The starting design is a 73-residue helical minibinder, and its target is a nonstructural protein, or possibly one domain of it.

Target sequence: MKYPIYVIRDIKTTYLTPTIDFNDASAMRNFSHVLKQEGSVLHSSPQDYSLWKIGVFDNETGDLENMLPELVMEGSSVPQE

Starting binder: SNLSPAEIRRLIRIVDVAMFESYGQLSILQQQLEEAEDDGDEERQERIEELMRIIERDLEVLRQMLAVLRRMQ

This is the structural model for those sequences.
């Protein structure tokens, strides 16, 4: 199956370690979970972080498909509840 | 010597990313579990549920690590 690849970007340093998720909605929800977690740096400085989609991974073939990085969500715009 | 404030923030960020990865894995496994349930494949259901329990346990450890790191700030 093909899974989109997401990264969290720290605007003051770099893009962080990439990971996969089922789709944009799931990745956005999971990013929001981390931003709502007390103790996290995403929670304390949400304006420094954003969620990006950078490619697609096929877990049956091992193929990696490139795409232009696409902004999915800004940390500062994470919806309340 | 102890960790600097910058080093603590860096460790917190590493834990944040690990939590994001773990949530993504749970999302994929939840979708695969629904497919296995629809197919009536009980053996696959059990394997998926066991993997989900492992990742949920990892998330609990990560939350504990955040609590410790937050106290060091």
């Amino acid at each position: 199956m093909k899974y989109p690849i997401y990264v969290i970007r720290d605007i003051k340093t770099t893009y962080l370690t990439p990971t996969i998720d089922f789709n944009d909605a799931s990745a956005m929800r999971n990013f929001s979970h981390v931003l709502k977690q007390e103790g996290s740096v995403l929670h304390s400085s949400p304006q420094d972080y954003s969620l990006w989609k950078i490619g697609v991974f096929d877990n049956e073939t091992g193929d990696l498909e490139n795409m232009l990085p696409e902004l999915v969500m800004e940390g500062s715009s994470v919806p309340q509840e | 010597s102890n960790l600097s404030p910058a080093e603590i923030r860096r460790l917190i960020r590493i834990v944040d990313v690990a939590m994001f990865e773990s949530y993504g894995q749970l999302s994929i496994l939840q979708q695969q579990l629904e497919e296995a349930e629809d197919d009536g494949d009980e053996e696959r259901q059990e394997r998926i549920e066991e993997l989900m329990r492992i990742i949920e346990r990892d998330l609990e450890v990560l939350r504990q690590m955040l609590a410790v790191l937050r106290r060091m700030q």

All structures and binding effects described here are computed, not measured.

The binder's first helix supplies most of the interface. Near its start, I12, R13 and D16 meet target loops. In the middle, F20 sits among target Y6, I8, T19, N30, F31 and L51, while binder Y23 lies along a target helix. Further on, binder I28 and Q31 rest against target F22. The second helix reaches the target loop around Q37 and G39. Each trial mutates the best design so far, called the parent.

## Trial 1: Q31E

Introducing Q31E into the binder sharply lowers its predicted affinity. Q31 rests against target F22, whereas the variant has no reliable bound pose. Glutamate has nearly the same shape, so the likely cost is a negative charge beside an aromatic ring. The parent stays.

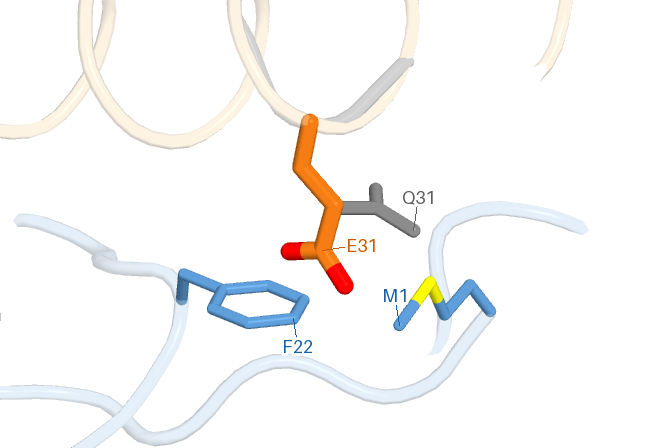
Q31E laid onto the parent's pose, with the old side chain gray, the new one orange and target M1 and F22 blue. Only one of the repeated predictions is pictured each time, with dashes for its possible hydrogen bonds; the text counts only contacts that most of the models share.

## Trial 2: D16I+Y23Q

With D16I+Y23Q, the binder is expected to bind far less tightly. D16 hydrogen-bonds to the backbone of target V41, and binder Y23 covers target N30, H33 and V34. The variant cannot be placed with confidence. Isoleucine cannot make that bond and glutamine lacks the ring, so either mutation could be responsible.

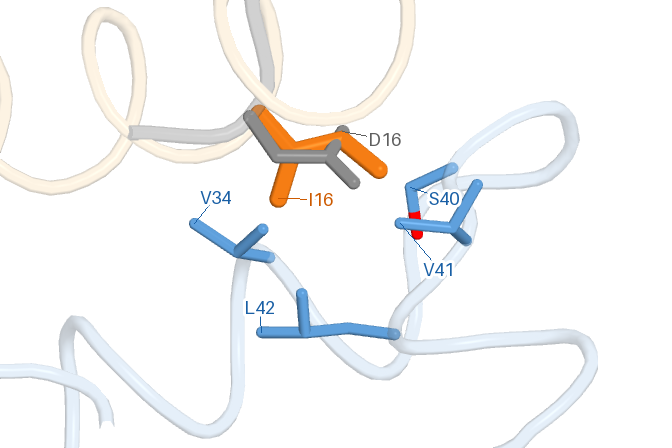
D16I laid onto the parent's pose, beside target V34, S40, V41 and L42.

## Trial 3: Q31H+R71A

Carrying Q31H+R71A, the binder improves on the parent in predicted binding. H31 touches target F22 as glutamine did, and its ring may suit an aromatic neighbor better. Position 71, on the second helix, has no lasting target contact before or after. The two effects cannot be separated, and both mutations enter the new parent.

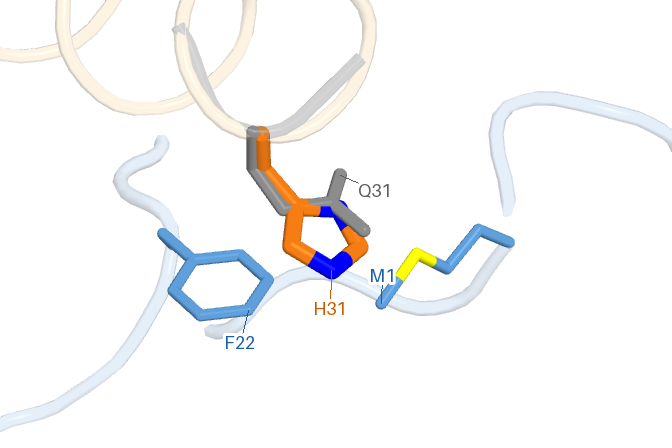
Q31H beside target M1 and F22.

## Trial 4: I28H

Once I28H is made, the binder is predicted to hold the target much more loosely. I28 nestles among target Y3, I20, D21 and F22, and the variant yields no dependable pose. This largely hydrophobic patch probably fits a branched aliphatic side chain better than a flat, polar ring.

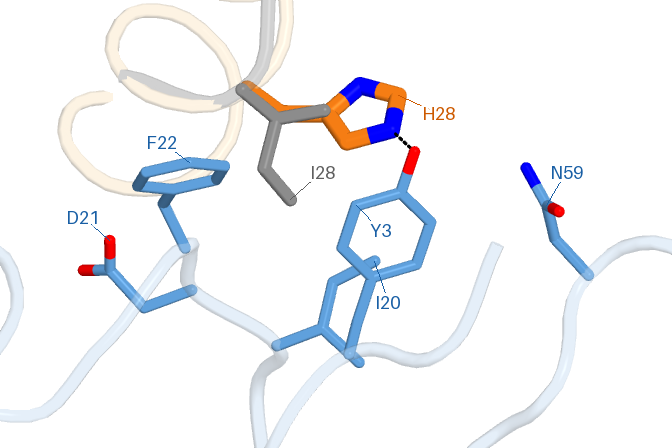
I28H among target Y3, I20, D21, F22 and N59.

## Trial 5: I12R

Engineered into the parent, I12R tightens predicted binding. Isoleucine simply leans on target S40 and V41. Arginine keeps the V41 contact and adds hydrogen bonds to target S44 and the backbone of G39 and S40, so its reach and donor groups plausibly suit this loop. Elsewhere, binder R63 meets target Q37, and binder S27 loses its bond to target S26. I12R is carried forward.

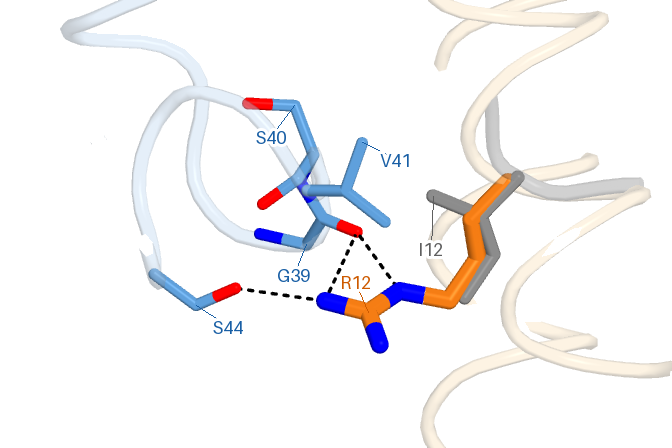
I12R beside target G39, S40, V41 and S44.

## Trial 6: E21Q

Introducing E21Q leaves predicted affinity about the same. Both side chains lie against target T19, which suggests that this contact does not need a charge. The parent keeps E21.

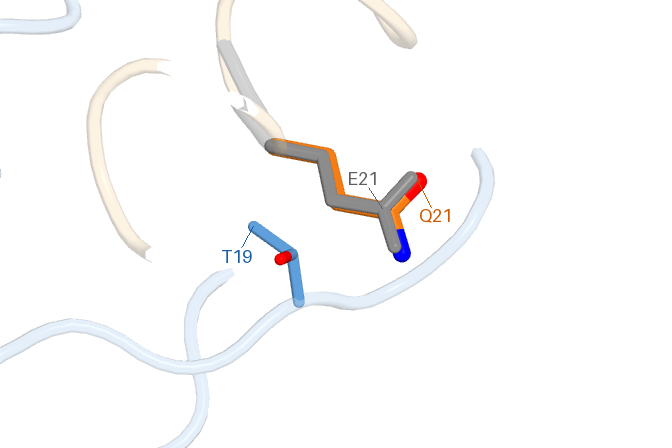
E21Q beside target T19.

## Trial 7: R12W

With R12W, the binder is expected to bind far less tightly. Tryptophan covers target G39, S40 and V41 and still bonds to the G39 backbone, but the bonds to S44 and the S40 backbone disappear. Binder R13 also loses its bond to target T13. Bulk apparently cannot replace arginine's polar network, and R12 stays.

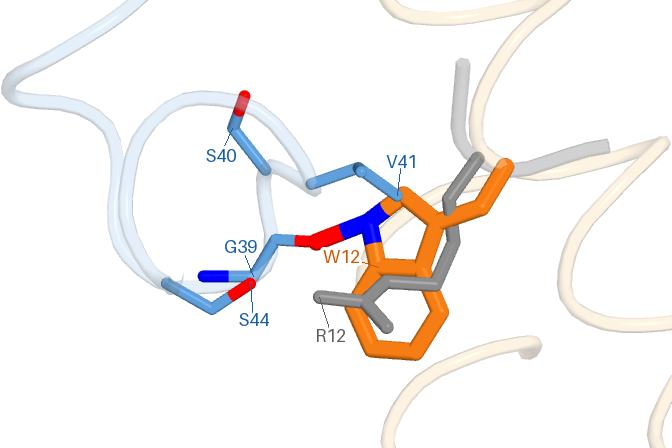
R12W against target G39, S40, V41 and S44.

## Trial 8: R13Q

Carrying R13Q, the binder is predicted to bind better than the parent. Arginine forms a salt bridge with target D10 and a hydrogen bond to T13. Glutamine instead hydrogen-bonds to target D10 and Y49, while touching L16 and V41. A shorter, neutral side chain may be easier to bury here, outweighing the lost salt bridge. R13Q joins the parent.

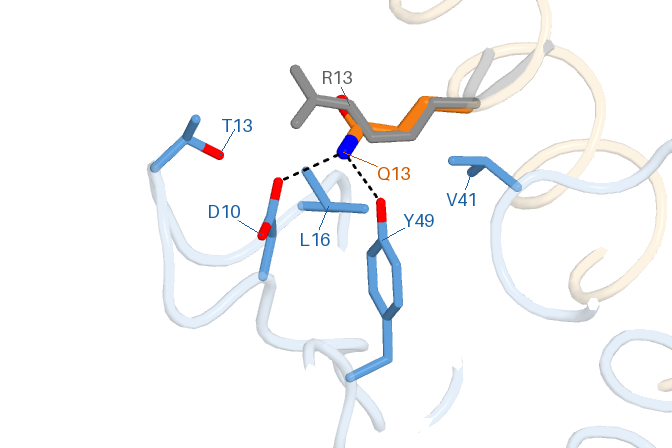
R13Q among target D10, T13, L16, V41 and Y49.

## Trial 9: E21N

Once E21N is made, the modelled binder holds the target more loosely. Asparagine still touches target T19, although binder R70 loses its packing against target E38. Since glutamine is tolerated, shorter reach is a likelier cause than lost charge, but the contacts do not settle this.

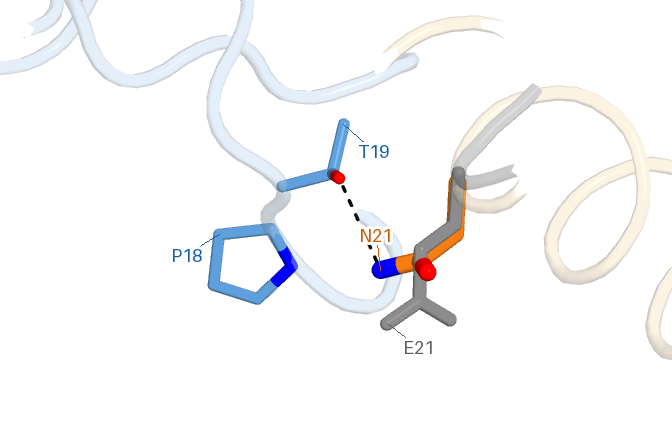
E21N beside target P18 and T19.

## Trial 10: E42K+R70K

Engineered into the parent, E42K+R70K roughly preserves predicted binding. Binder position 42 makes no persistent target contact with either side chain. K70 retains arginine's salt bridge to target E38, so either positive residue seems to serve. Neither mutation is kept.

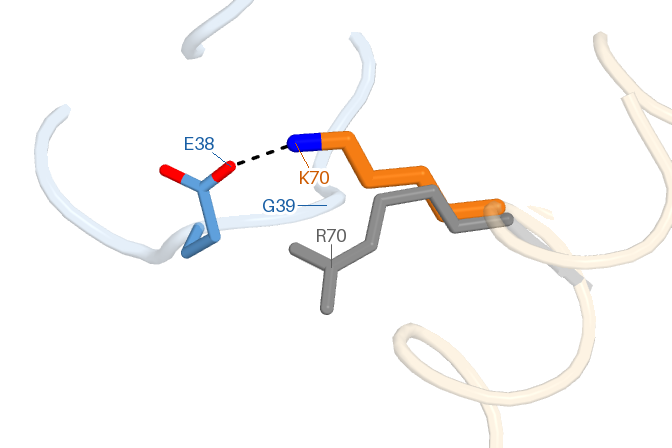
R70K beside target E38 and G39.

## Trial 11: R12I+H31Q

Introducing R12I+H31Q lowers predicted affinity. Both mutations restore starting residues. Binder Q31 still meets target F22, but binder I12 gives up the hydrogen bonds to target G39, S40 and S44. This agrees with trial 5, while leaving histidine's own contribution unresolved.

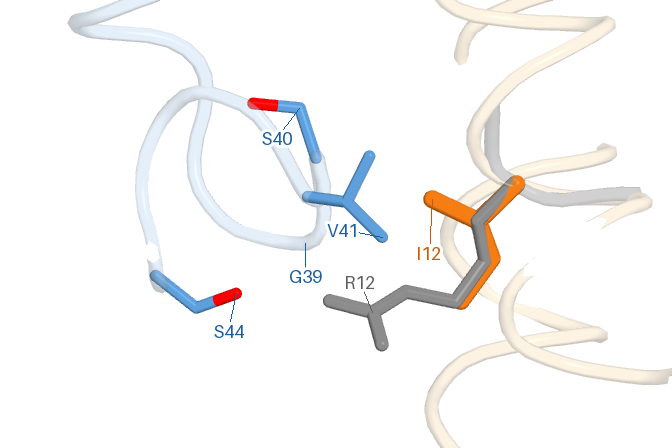
R12I beside target G39, S40, V41 and S44.

## Trial 12: Y23N

With Y23N, much weaker binding is expected. Asparagine keeps the contact and backbone hydrogen bond with target N30 but no longer reaches H33 or V34. This single mutation suggests that tyrosine's value lies in spreading its ring across the target helix.

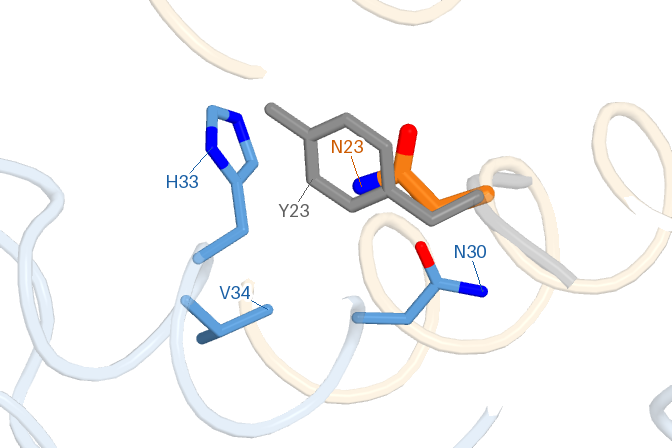
Y23N against target N30, H33 and V34.

## Trial 13: M19L

Carrying M19L, the binder is essentially unchanged in predicted binding. Methionine rests on target Q37, while leucine only grazes V34 and Q37. Close packing here appears to add little, and the parent retains M19.

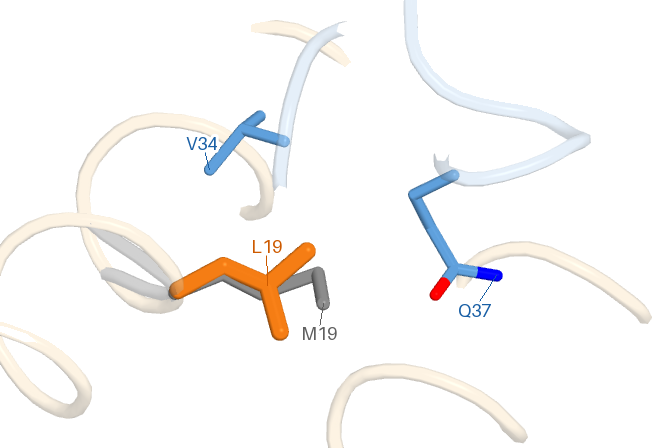
M19L near target V34 and Q37.

## Trial 14: D16N+M19I

Once D16N+M19I is made, the binder is predicted to bind far more loosely. N16 hydrogen-bonds to target S40 but loses aspartate's bonds to the V41 and L42 backbone. Binder I19 only brushes target V34, and binder R12 loses its bond to target S44. Backbone NH groups suit a carboxylate, making D16N the likelier cause, though M19I may contribute.

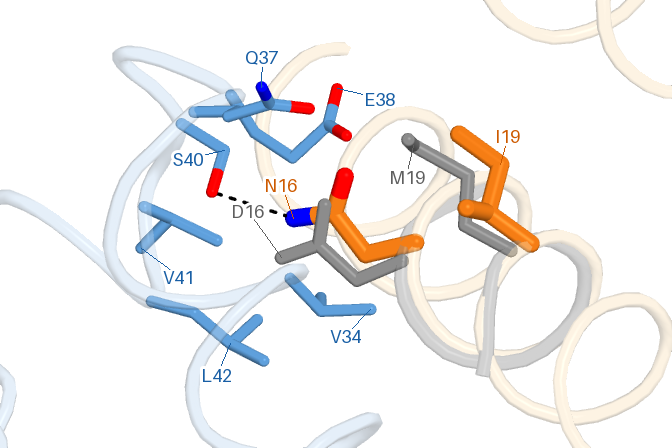
D16N+M19I with target V34, Q37, E38, S40, V41 and L42.

## Trial 15: D16E+M19G

Engineered into the parent, D16E+M19G greatly loosens predicted binding, and no trustworthy pose emerges. Glutamate keeps the charge but may be too long to meet the backbone of target V41 and L42. Glycine removes the side chain touching target Q37 and may destabilize the binder's helix. Either could explain the loss.

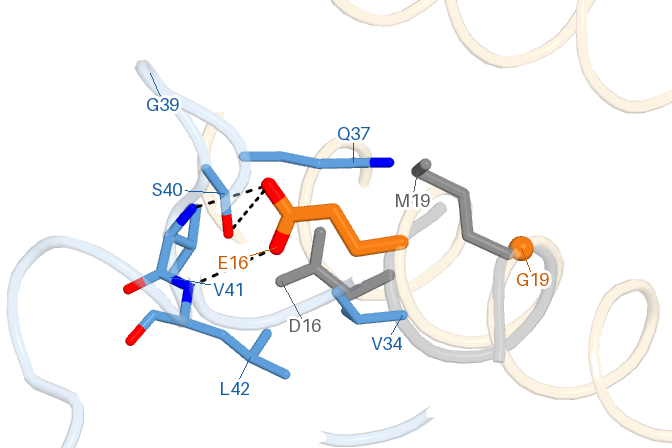
D16E+M19G with target V34, Q37, G39, S40, V41 and L42.

## Trial 16: S27Q

Introducing S27Q reduces computed affinity. Serine hydrogen-bonds to target N30, whereas glutamine leans on target S26 and bonds to R29. The new contacts apparently do not repay the old one, perhaps because a small residue fits better against this helix.

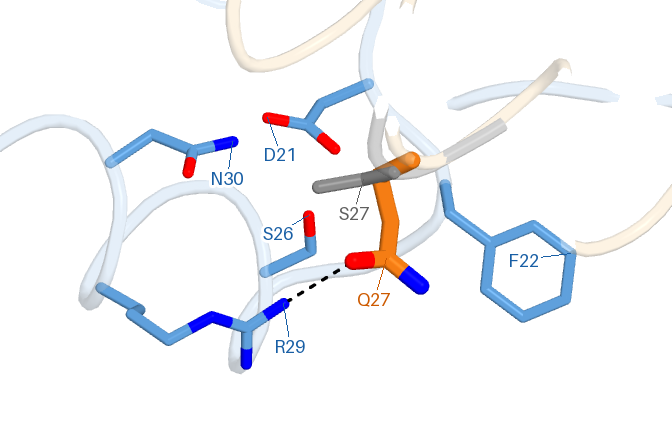
S27Q among target D21, F22, S26, R29 and N30.

## Trial 17: E21Q

With E21Q, now in a parent containing Q13, the binder is expected to bind about as tightly. The contact with target T19 persists, again suggesting that charge matters little here. E21 stays.

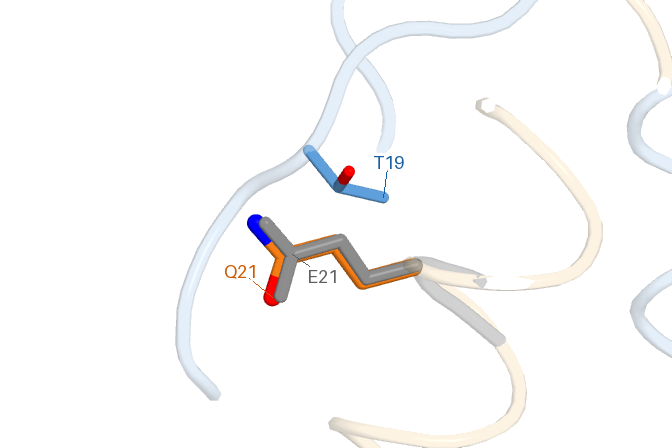
E21Q next to target T19.

## Trial 18: V17G+Y23N

Carrying V17G+Y23N, the binder is severely impaired in predicted binding, and its placement becomes uncertain. Y23N alone is already very costly in trial 12. Glycine also removes the side chain that touches target L16, but its share of the loss is unknown.

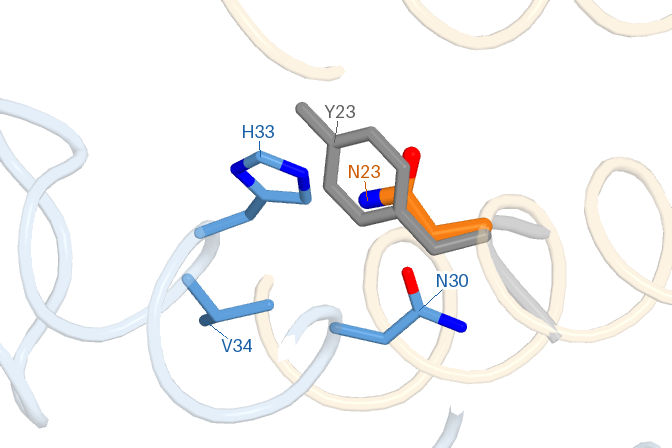
Y23N laid onto the parent's pose, beside target N30, H33 and V34.

## Trial 19: V17Y+G24H

Once V17Y+G24H is made, predicted binding is far looser, with no convincing pose. In the parent, V17 meets target L16, and binder G24 just skims target I20, D21 and N30. A large ring at either position could keep the helix from seating. The parent stays.

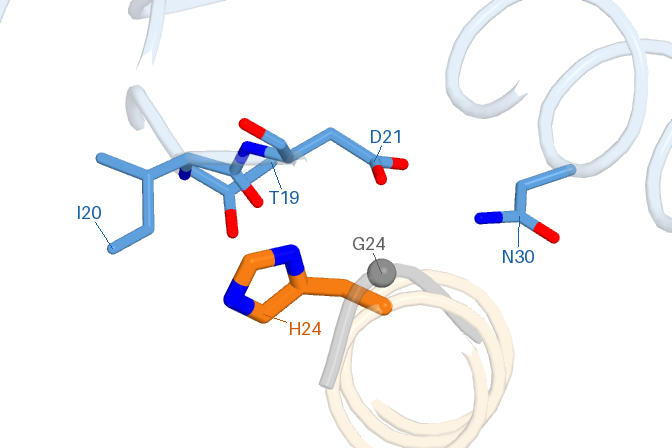
G24H near target T19, I20, D21 and N30.

## The resulting design

The best design carries I12R+R13Q+Q31H+R71A. It is predicted to bind far better than the start, with a confidently modelled interface.

Final binder: SNLSPAEIRRLRQIVDVAMFESYGQLSILQHQLEEAEDDGDEERQERIEELMRIIERDLEVLRQMLAVLRAMQ

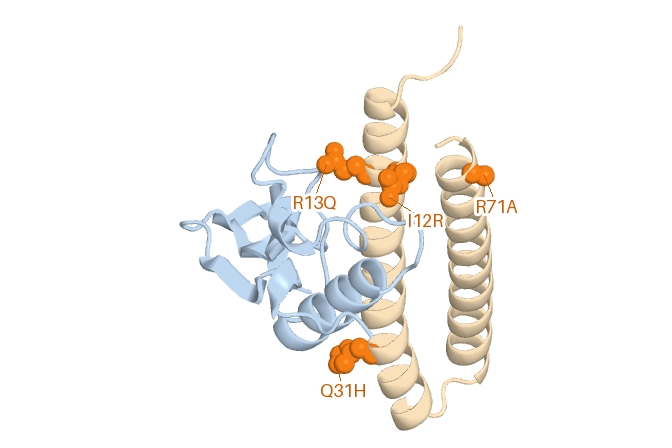
The whole final complex, with the target pale blue, the binder pale orange and side chains that differ from the start as orange spheres.

The predictions favor a helix that combines hydrogen bonds to target loops with aromatic and hydrophobic packing. At its polar end, they favor arginine at binder position 12 for target G39, S40 and S44, and glutamine at 13 for target D10 and Y49. Aspartate at 16 appears to suit the target's V41 and L42 backbone, although it is only ever replaced alongside another mutation.

Further along, they favor tyrosine at binder position 23, a small serine at 27 and a hydrophobic isoleucine at 28. Binder F20 is extensively packed but untested, and the benefit of H31 cannot be separated from that of A71. There is latitude for methionine or leucine at 19, glutamate or glutamine at 21, and apparently either arginine or lysine at 70.

The predictions argue against tryptophan at 12, asparagine at 21 or 23, glutamine at 27, histidine at 28 and glutamate at 31. With less certainty, because the mutations come in pairs, they also disfavor glycine at 17 or 19 and bulky rings at 17 and 24.